Designing a minibinder against an Actinomyces histidine kinase

Target (Actinomyces histidine kinase, possibly a single domain): MGLILRQPDPNPESGPAASVPADPAVPTPLTRERVIALFKERGWRYFIDSEGDLGGIWDDATFYFFFHGEMKEIFWIHAKYPGTVDTSRLGVVREVLEDSHRRRPWPMAHYRIDDDGDIRIYAERAVDYEHGVTDDQLALHVYSAIASATGLFSRLDEALGR

Starting binder (66 residues): MEFYFFDKNDGFSRRFLENFQIQLKIFLKIYKYLSKNKPGVSRKFRRFIRVPPYSYWELYERYKKQ

Folding the sequences together gives this model.
Amino acid sequence: MGLILRQPDPNPESGPAASVPADPAVPTPLTRERVIALFKERGWRYFIDSEGDLGGIWDDATFYFFFHGEMKEIFWIHAKYPGTVDTSRLGVVREVLEDSHRRRPWPMAHYRIDDDGDIRIYAERAVDYEHGVTDDQLALHVYSAIASATGLFSRLDEALGR
Amino acid sequence: MEFYFFDKNDGFSRRFLENFQIQLKIFLKIYKYLSKNKPGVSRKFRRFIRVPPYSYWELYERYKKQ
């Protein structure tokens, strides 16, 4: 799986020695540590912010990875379009999001008007791992969420002349 | 706001509708979970998902009719 998404310069931590893996075909419960391990394996930088939320930056867009539900089984990936868009361009934003929803299964996107009166755009993907997830499935879901969100944001940039 | 863009009923793929239906179920599960006012939920997450599930449900109903 080739990922060509841009990230800021790395700030790596020392990695522990590899452990013996369980059967990769057997789903196991989602954990935040598994997602961090995936990031480390791929050489993707990540952060834990002051509120304790796991995030990263791809193509200048900030991503957050949330773990919720009674057993933390719901994996919620939230991406924020970098910057704001003037309300005079609302028609462009709506057209790009609608076209994406018509043509593509991912991402699920919306916009909001922020407190300053500017447009902010978000892309999301959620997966319910009630029955667990394999490392291959998790990697695919994370990669596809990042790729589809950055793809949408790139098309939005183009439509906005950025 | 997203459902406004779909009032023309321009035809959406079955794959998109199936995915959207799955996302709506997850939204509903999360909103039910959040209604319990659990103290361990990220403030950032609560802010990000303020859009009520019914707005997505209305969009799904429009897609389902295609």

The target's site centres on strands that display Tyr64, Phe66, His68, Ile74, Trp76, His78 and Met108. This largely aromatic and nonpolar surface is bordered by two acidic patches, one formed by Asp49, Glu51 and Asp53, the other by Glu73, Asp128 and Glu130. The site also takes in a helix bearing Glu98, His101 and Arg102, and the loop after it. All structures and binding effects described here are computational predictions, not experimental measurements. Each candidate is built from the running best and compared with it.

1. Predicted affinity for Phe48→Ile: essentially no departure from the running best, here the starting binder. In binder helix 2, Phe48 lies against the target's Tyr64, Phe66 and His78. The smaller isoleucine keeps the latter two, suggesting that an aromatic ring is dispensable. The substitution is not kept.

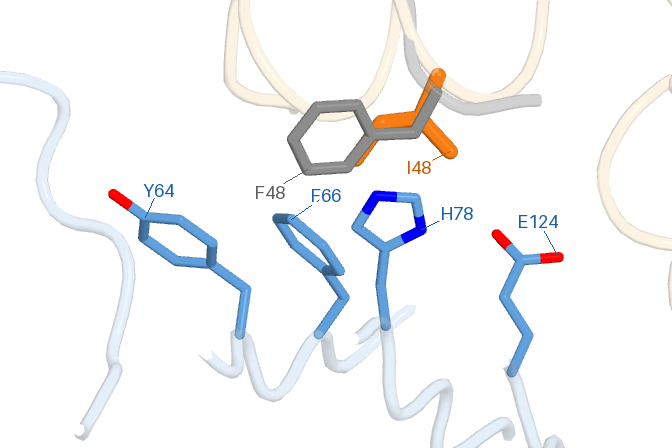
Phe48→Ile near target Tyr64, Phe66 and His78, with the old side chain gray, the new one orange and target residues blue. The close-ups each come from a single predicted structure, whose polar contacts are dashed; some don't hold up in repeat predictions, and the text doesn't count them.

2. Our calculations indicate that Phe5→Tyr is roughly neutral toward complex formation. This binder loop residue only grazes the target, at Arg94 and Glu98 before and at Arg103 after. The added hydroxyl finds no evident partner, and Phe5 stays.

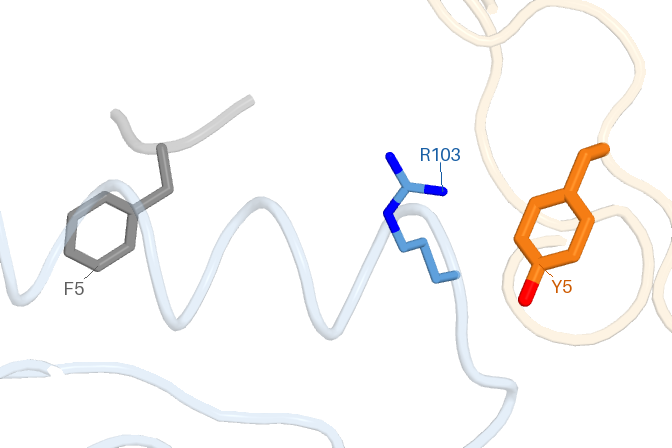
Phe5→Tyr near target Arg103, with the old binder overlaid on the new pose.

3. Provided Ile30→Ala is present, the binder's hold is expected to tighten. In binder helix 1, Ile30 rests on the target's Ile74 and Trp76. Alanine gives up Ile74 but keeps Trp76, and its backbone hydrogen-bonds to target His68. A smaller side chain may let the helix settle closer. This candidate becomes the running best.

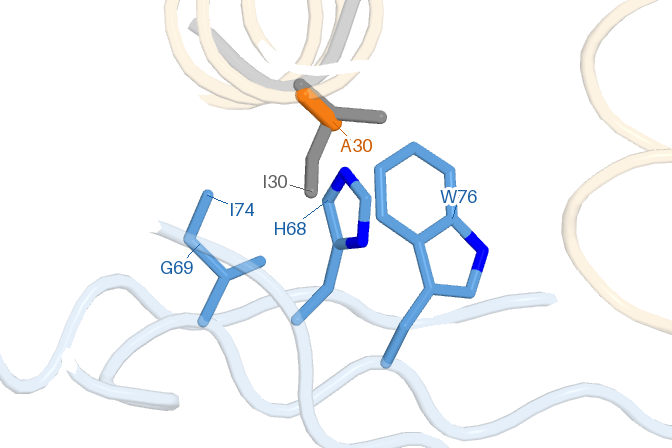
Ile30→Ala near target His68, Ile74 and Trp76.

4. Predicted affinity for Lys44→Leu: a steep decline. From binder helix 2, Lys44 forms salt bridges with target Asp49 and Glu51 while lying against Asp53, Tyr64 and Phe66. With leucine, no reliable complex emerges. Lysine probably suits this spot because its hydrocarbon stem covers the rings while its charged tip reaches the acids. It is retained.

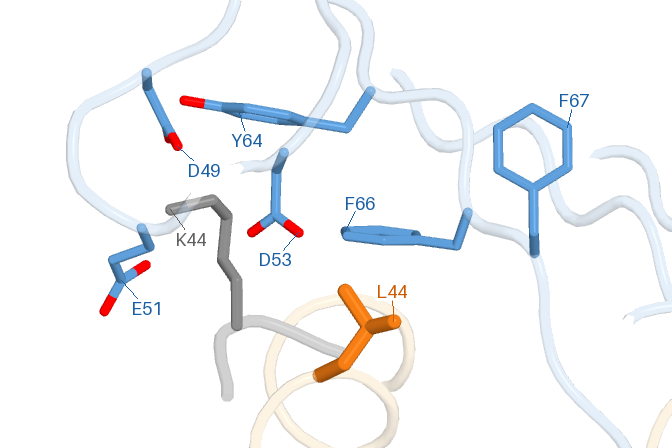
Lys44→Leu overlaid on the earlier pose, near target Asp49, Glu51, Asp53, Tyr64 and Phe66.

5. Our calculations indicate that Phe12→Tyr + Arg15→Glu + Phe45→Leu + Ile49→Leu favors complex formation. In the binder's opening loop, Tyr12 keeps its contact with target Arg102, adds His101 and hydrogen-bonds to Glu98, a bond that phenylalanine's ring cannot make. Glu15, in helix 1, sits against target Pro105, which arginine only brushed. In helix 2, Leu45 preserves contact with the target's Phe66, His68 and Trp76, and Leu49 with Trp76. The new hydrogen bond may help, but credit belongs to the set, which is carried forward.

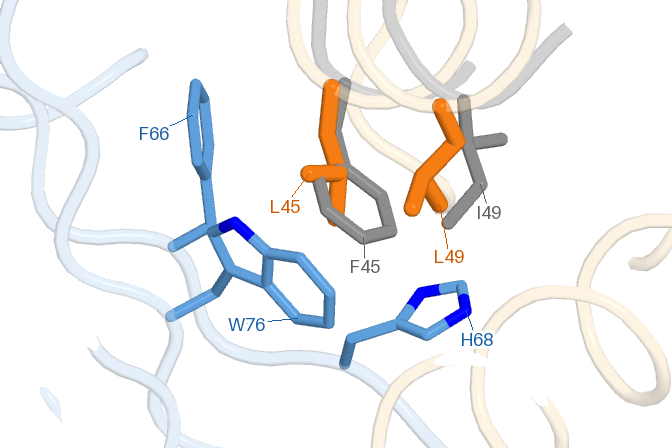
Phe45→Leu + Ile49→Leu near target Phe66, His68 and Trp76.

6. With Asn19→Lys + Phe20→Leu + Leu49→Phe, the binder's hold is predicted to loosen sharply. Asn19, in binder helix 1, hydrogen-bonds to the backbone of target Pro105. Lysine still touches that loop but loses the bond. Leu20 and Phe49 keep their predecessors' target partners, Met108 and Trp76 respectively. The missing bond or extra bulk at position 49 could be responsible, and the set is discarded.

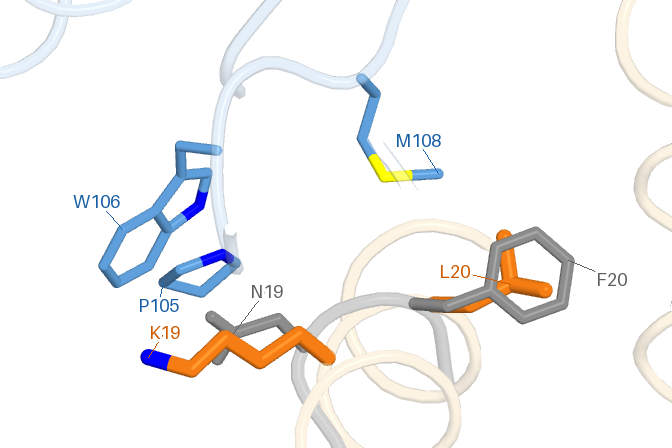
Asn19→Lys + Phe20→Leu near target Pro105, Trp106 and Met108.

7. Predicted affinity for Tyr12→Lys + Leu34→Gln + Lys44→Leu + Leu45→Gln: a large drop. No dependable pose is found. The binder gives up the tyrosine that bonds to target Glu98, and polar glutamine replaces both a leucine on the aromatic surface and the peripheral Leu34 of helix 1. Lys44→Leu was very damaging alone, so the others cannot be judged. None is kept.

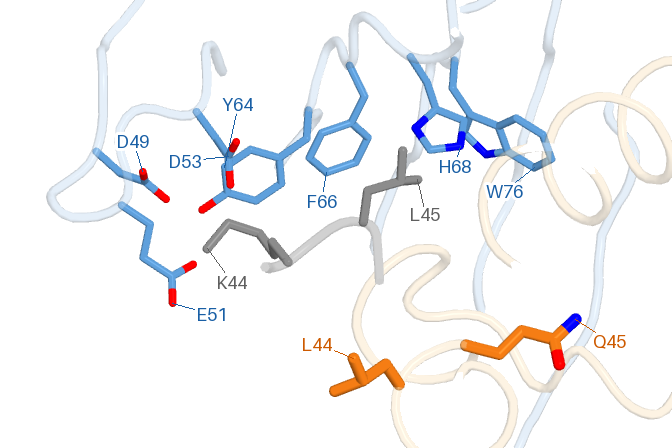
Lys44→Leu + Leu45→Gln overlaid on the earlier pose, near target Asp49, Glu51, Asp53, Phe66 and Trp76.

8. Our calculations indicate that Lys29→Asn + Arg47→Lys + Phe48→Thr strongly disfavors complex formation. Beforehand, Lys29 in binder helix 1 pairs with target Glu73 and Asp128, while in helix 2 Arg47 pairs with target Glu51 and Phe48 covers Phe66 and His78. The candidate has no trustworthy pose. Lost charge at position 29 and reduced nonpolar surface at 48 are both plausible causes. The running best stands.

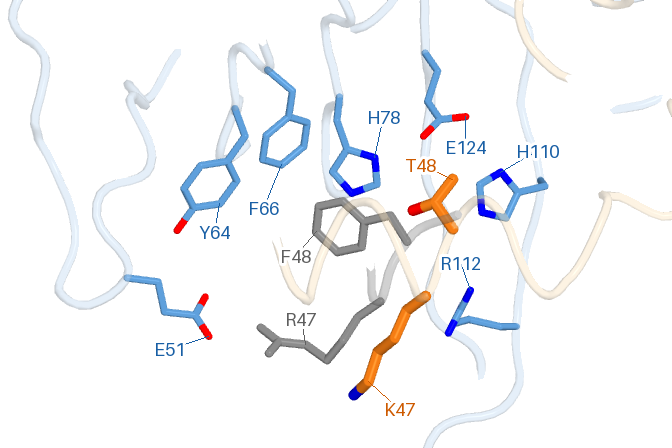
Arg47→Lys + Phe48→Thr near target Glu51, Phe66 and His78.

9. Provided Phe48→Ile is present in the current background, the binder's hold is expected to tighten. Isoleucine touches target Phe66 and His78 just as phenylalanine does, so local contacts do not explain the gain. Farther away, binder Met1 meets target Ile113, and the backbone of binder Asp7 bonds to target Glu98. This substitution was neutral in candidate 1, so its value may depend on neighbours such as the new Leu45 and Leu49. It joins the running best.

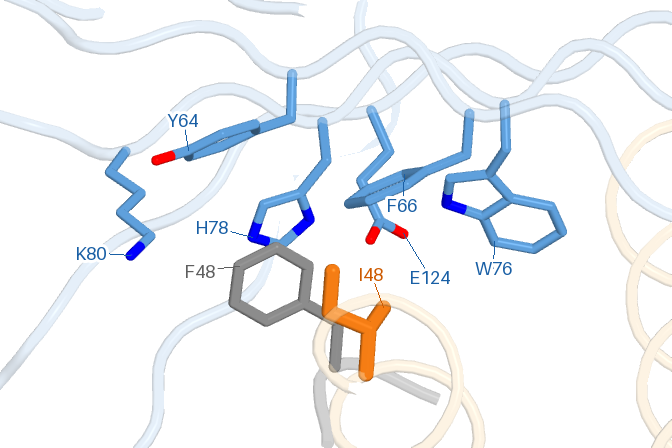
Phe48→Ile near target Phe66, Trp76 and His78.

10. Predicted affinity for Phe5→Glu + Lys8→Glu + Phe20→Leu: no appreciable change. In the binder loop, Phe5 had come to touch target His101 and Ala109, while Lys8 skimmed Glu98 and Arg102. Neither glutamate makes lasting contact, and Leu20 stays on target Met108. New contacts, including a salt bridge from binder Asp10 to target Arg102, may offset the losses. The set is not adopted.

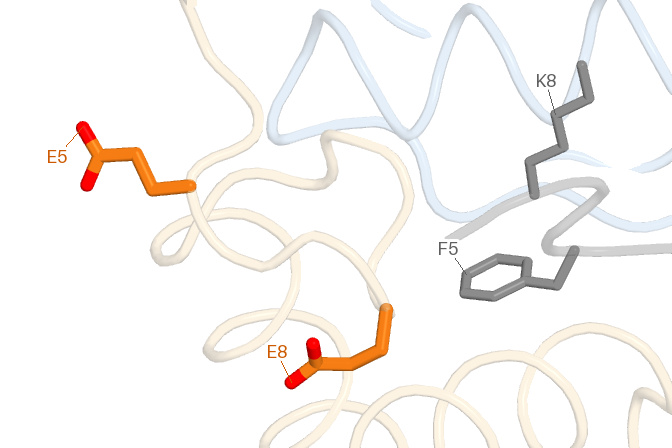
Phe5→Glu + Lys8→Glu, with the old binder overlaid on the new pose and no target residue close enough to draw.

11. Our calculations indicate that Glu2→Asp + Lys8→Glu + Tyr56→Leu is about neutral toward complex formation. The binder loses Glu2's salt bridge to target Arg94, Lys8's glancing contacts, and the light touch of Tyr56, in helix 3, on target His110 and Glu124. No replacement engages the target steadily, suggesting these contacts contribute little in this design. Nothing is carried forward.

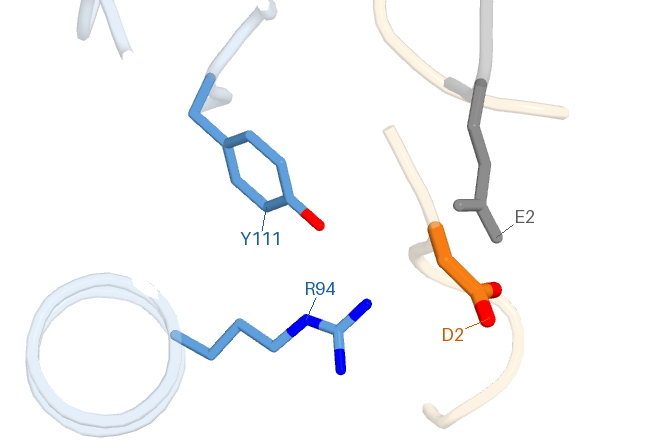
Glu2→Asp near target Arg94 and Tyr111, with the old binder overlaid on the new pose.

12. With Leu34→Ala, the binder's grip is predicted to hold about steady. Both side chains merely brush target His68, so this helix 1 position seems to lie at the margin of the interface. Leu34 remains.

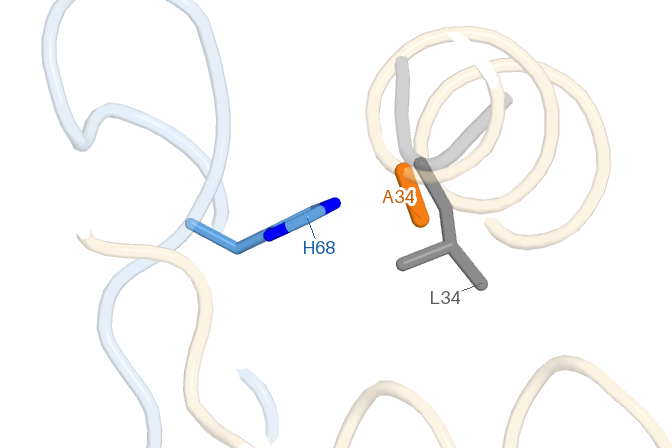
Leu34→Ala near target His68.

13. Predicted affinity for Ser13→Arg + Phe20→Leu + Lys38→Pro: an improvement. In the binder's opening loop, Ser13 hardly reaches target Arg102. Arg13 lies along the target's Arg103, Arg104 and Pro105, hydrogen-bonding to the backbone of Arg103 and, through its own backbone, to that of Arg102. Backbone partners may explain how arginine suits this positively charged stretch. Leu20 keeps target Met108, while Pro38, in a binder loop, forfeits a salt bridge to target Glu70. The backbones of binder Arg43 and Lys44 also gain bonds to target Glu51. All three substitutions enter the running best.

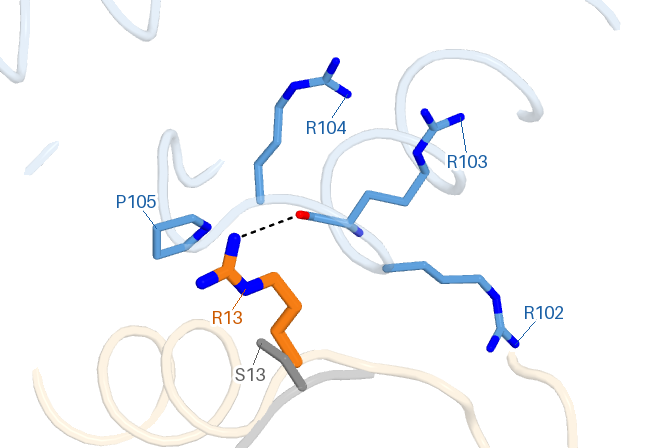
Ser13→Arg near target Arg102, Arg103, Arg104 and Pro105.

14. Our calculations indicate that Ser55→Leu disfavors complex formation. Ser55, in binder helix 3, grazes target His110, whereas leucine finds no steady partner. Neighbouring Tyr56 also loses its packing against His110, so the added bulk may displace this helix. Serine is retained.

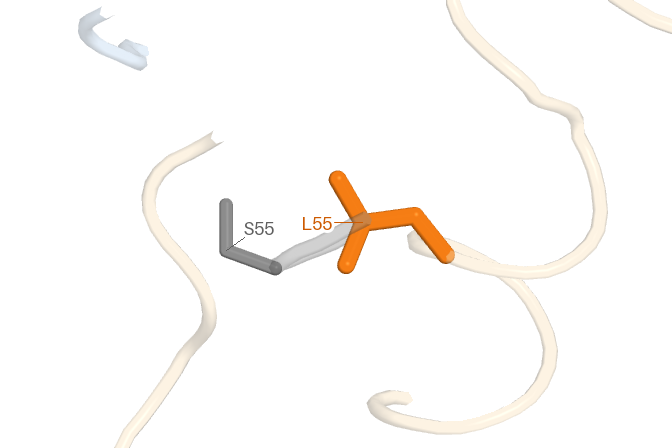
Ser55→Leu, with the old binder overlaid on the new pose and no target residue close enough to draw.

15. Provided Tyr4→Phe + Asp10→Lys + Arg13→Ser + Val41→Ser is present, the binder's hold is expected to loosen. Among these binder loop positions, 4 and 10 lack lasting target contact before and after, and 41 only skims target His68. Ser13, however, loses arginine's hydrogen bonds and packing along the target's Arg102 to Pro105. That is the likeliest cause, though it is not isolated. The set is dropped.

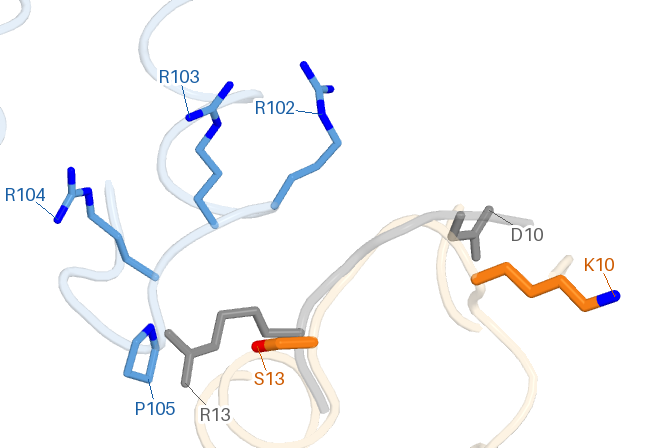
Asp10→Lys + Arg13→Ser near target Arg102, Arg103, Arg104 and Pro105.

16. Predicted affinity for Tyr12→Gln + Glu15→Arg + Lys29→Glu + Leu49→Thr: a severe decline. No credible pose remains. Glutamate at binder position 29 would face the target's Glu73, Asp128 and Glu130, probably turning attraction into repulsion. Replacing Tyr12 on the target helix and Leu49 on target His68 and Trp76 may add to the damage, while Glu15 had only a marginal contact with target Pro105. The running best is unchanged.

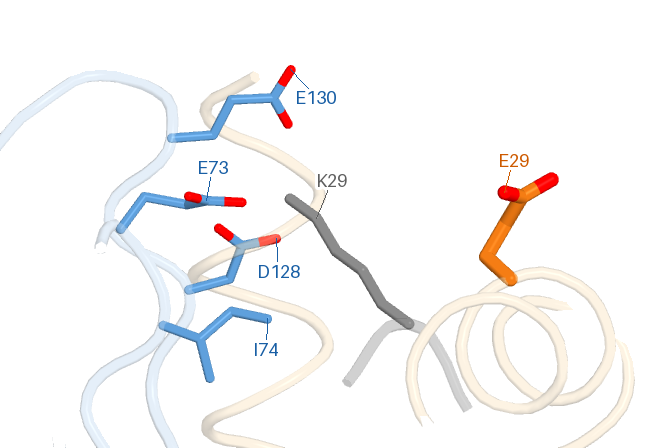
Lys29→Glu overlaid on the earlier pose, near target Glu73, Ile74, Asp128 and Glu130.

The best design overall is candidate 13, which has a confidently modelled interface and is predicted to bind far better than the starting binder. It carries Phe12→Tyr + Ser13→Arg + Arg15→Glu + Phe20→Leu + Ile30→Ala + Lys38→Pro + Phe45→Leu + Phe48→Ile + Ile49→Leu.

Final binder: MEFYFFDKNDGYRREFLENLQIQLKIFLKAYKYLSKNPPGVSRKLRRILRVPPYSYWELYERYKKQ

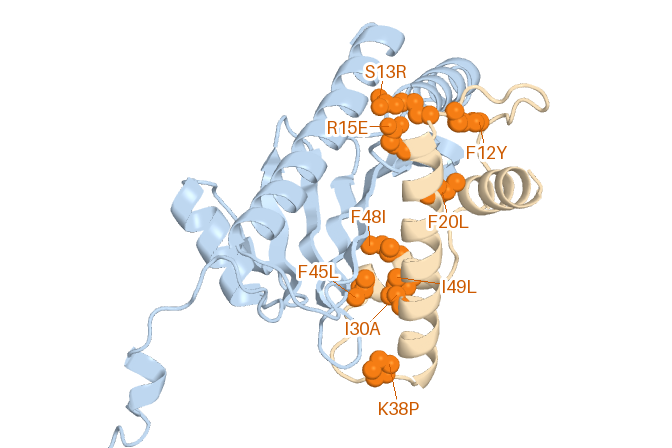
The final complex, with the target pale blue, the binder pale orange and side chains that differ from the start as orange spheres.

For this target, the predictions favor a nonpolar binder face flanked by positive charge. Moderate aliphatic side chains at binder positions 45, 48 and 49 cover the target's Phe66, His68, Trp76 and His78, with Ile26 and Phe27 also on Trp76 and a small alanine at 30. Lysines at binder positions 44 and 29 serve the two acidic patches, with the evidence clearest for 44. Along the target's helix and adjoining loop, the models favor hydrogen-bonding side chains: binder Tyr12 for Glu98, and binder Arg13 and Asn19 for the target backbone. Binder Phe16, Leu20 and Gln23 cover target Met108.

The predictions argue against leucine at binder positions 44 or 55. From combined substitutions, they also caution against removing or reversing the charge at 29, losing the hydrogen bonds at 12, 13 or 19, and placing polar residues at 45, 48 or 49. The substitutions tried at binder positions 2, 5 and 8, and alanine at 34, offer little predicted benefit.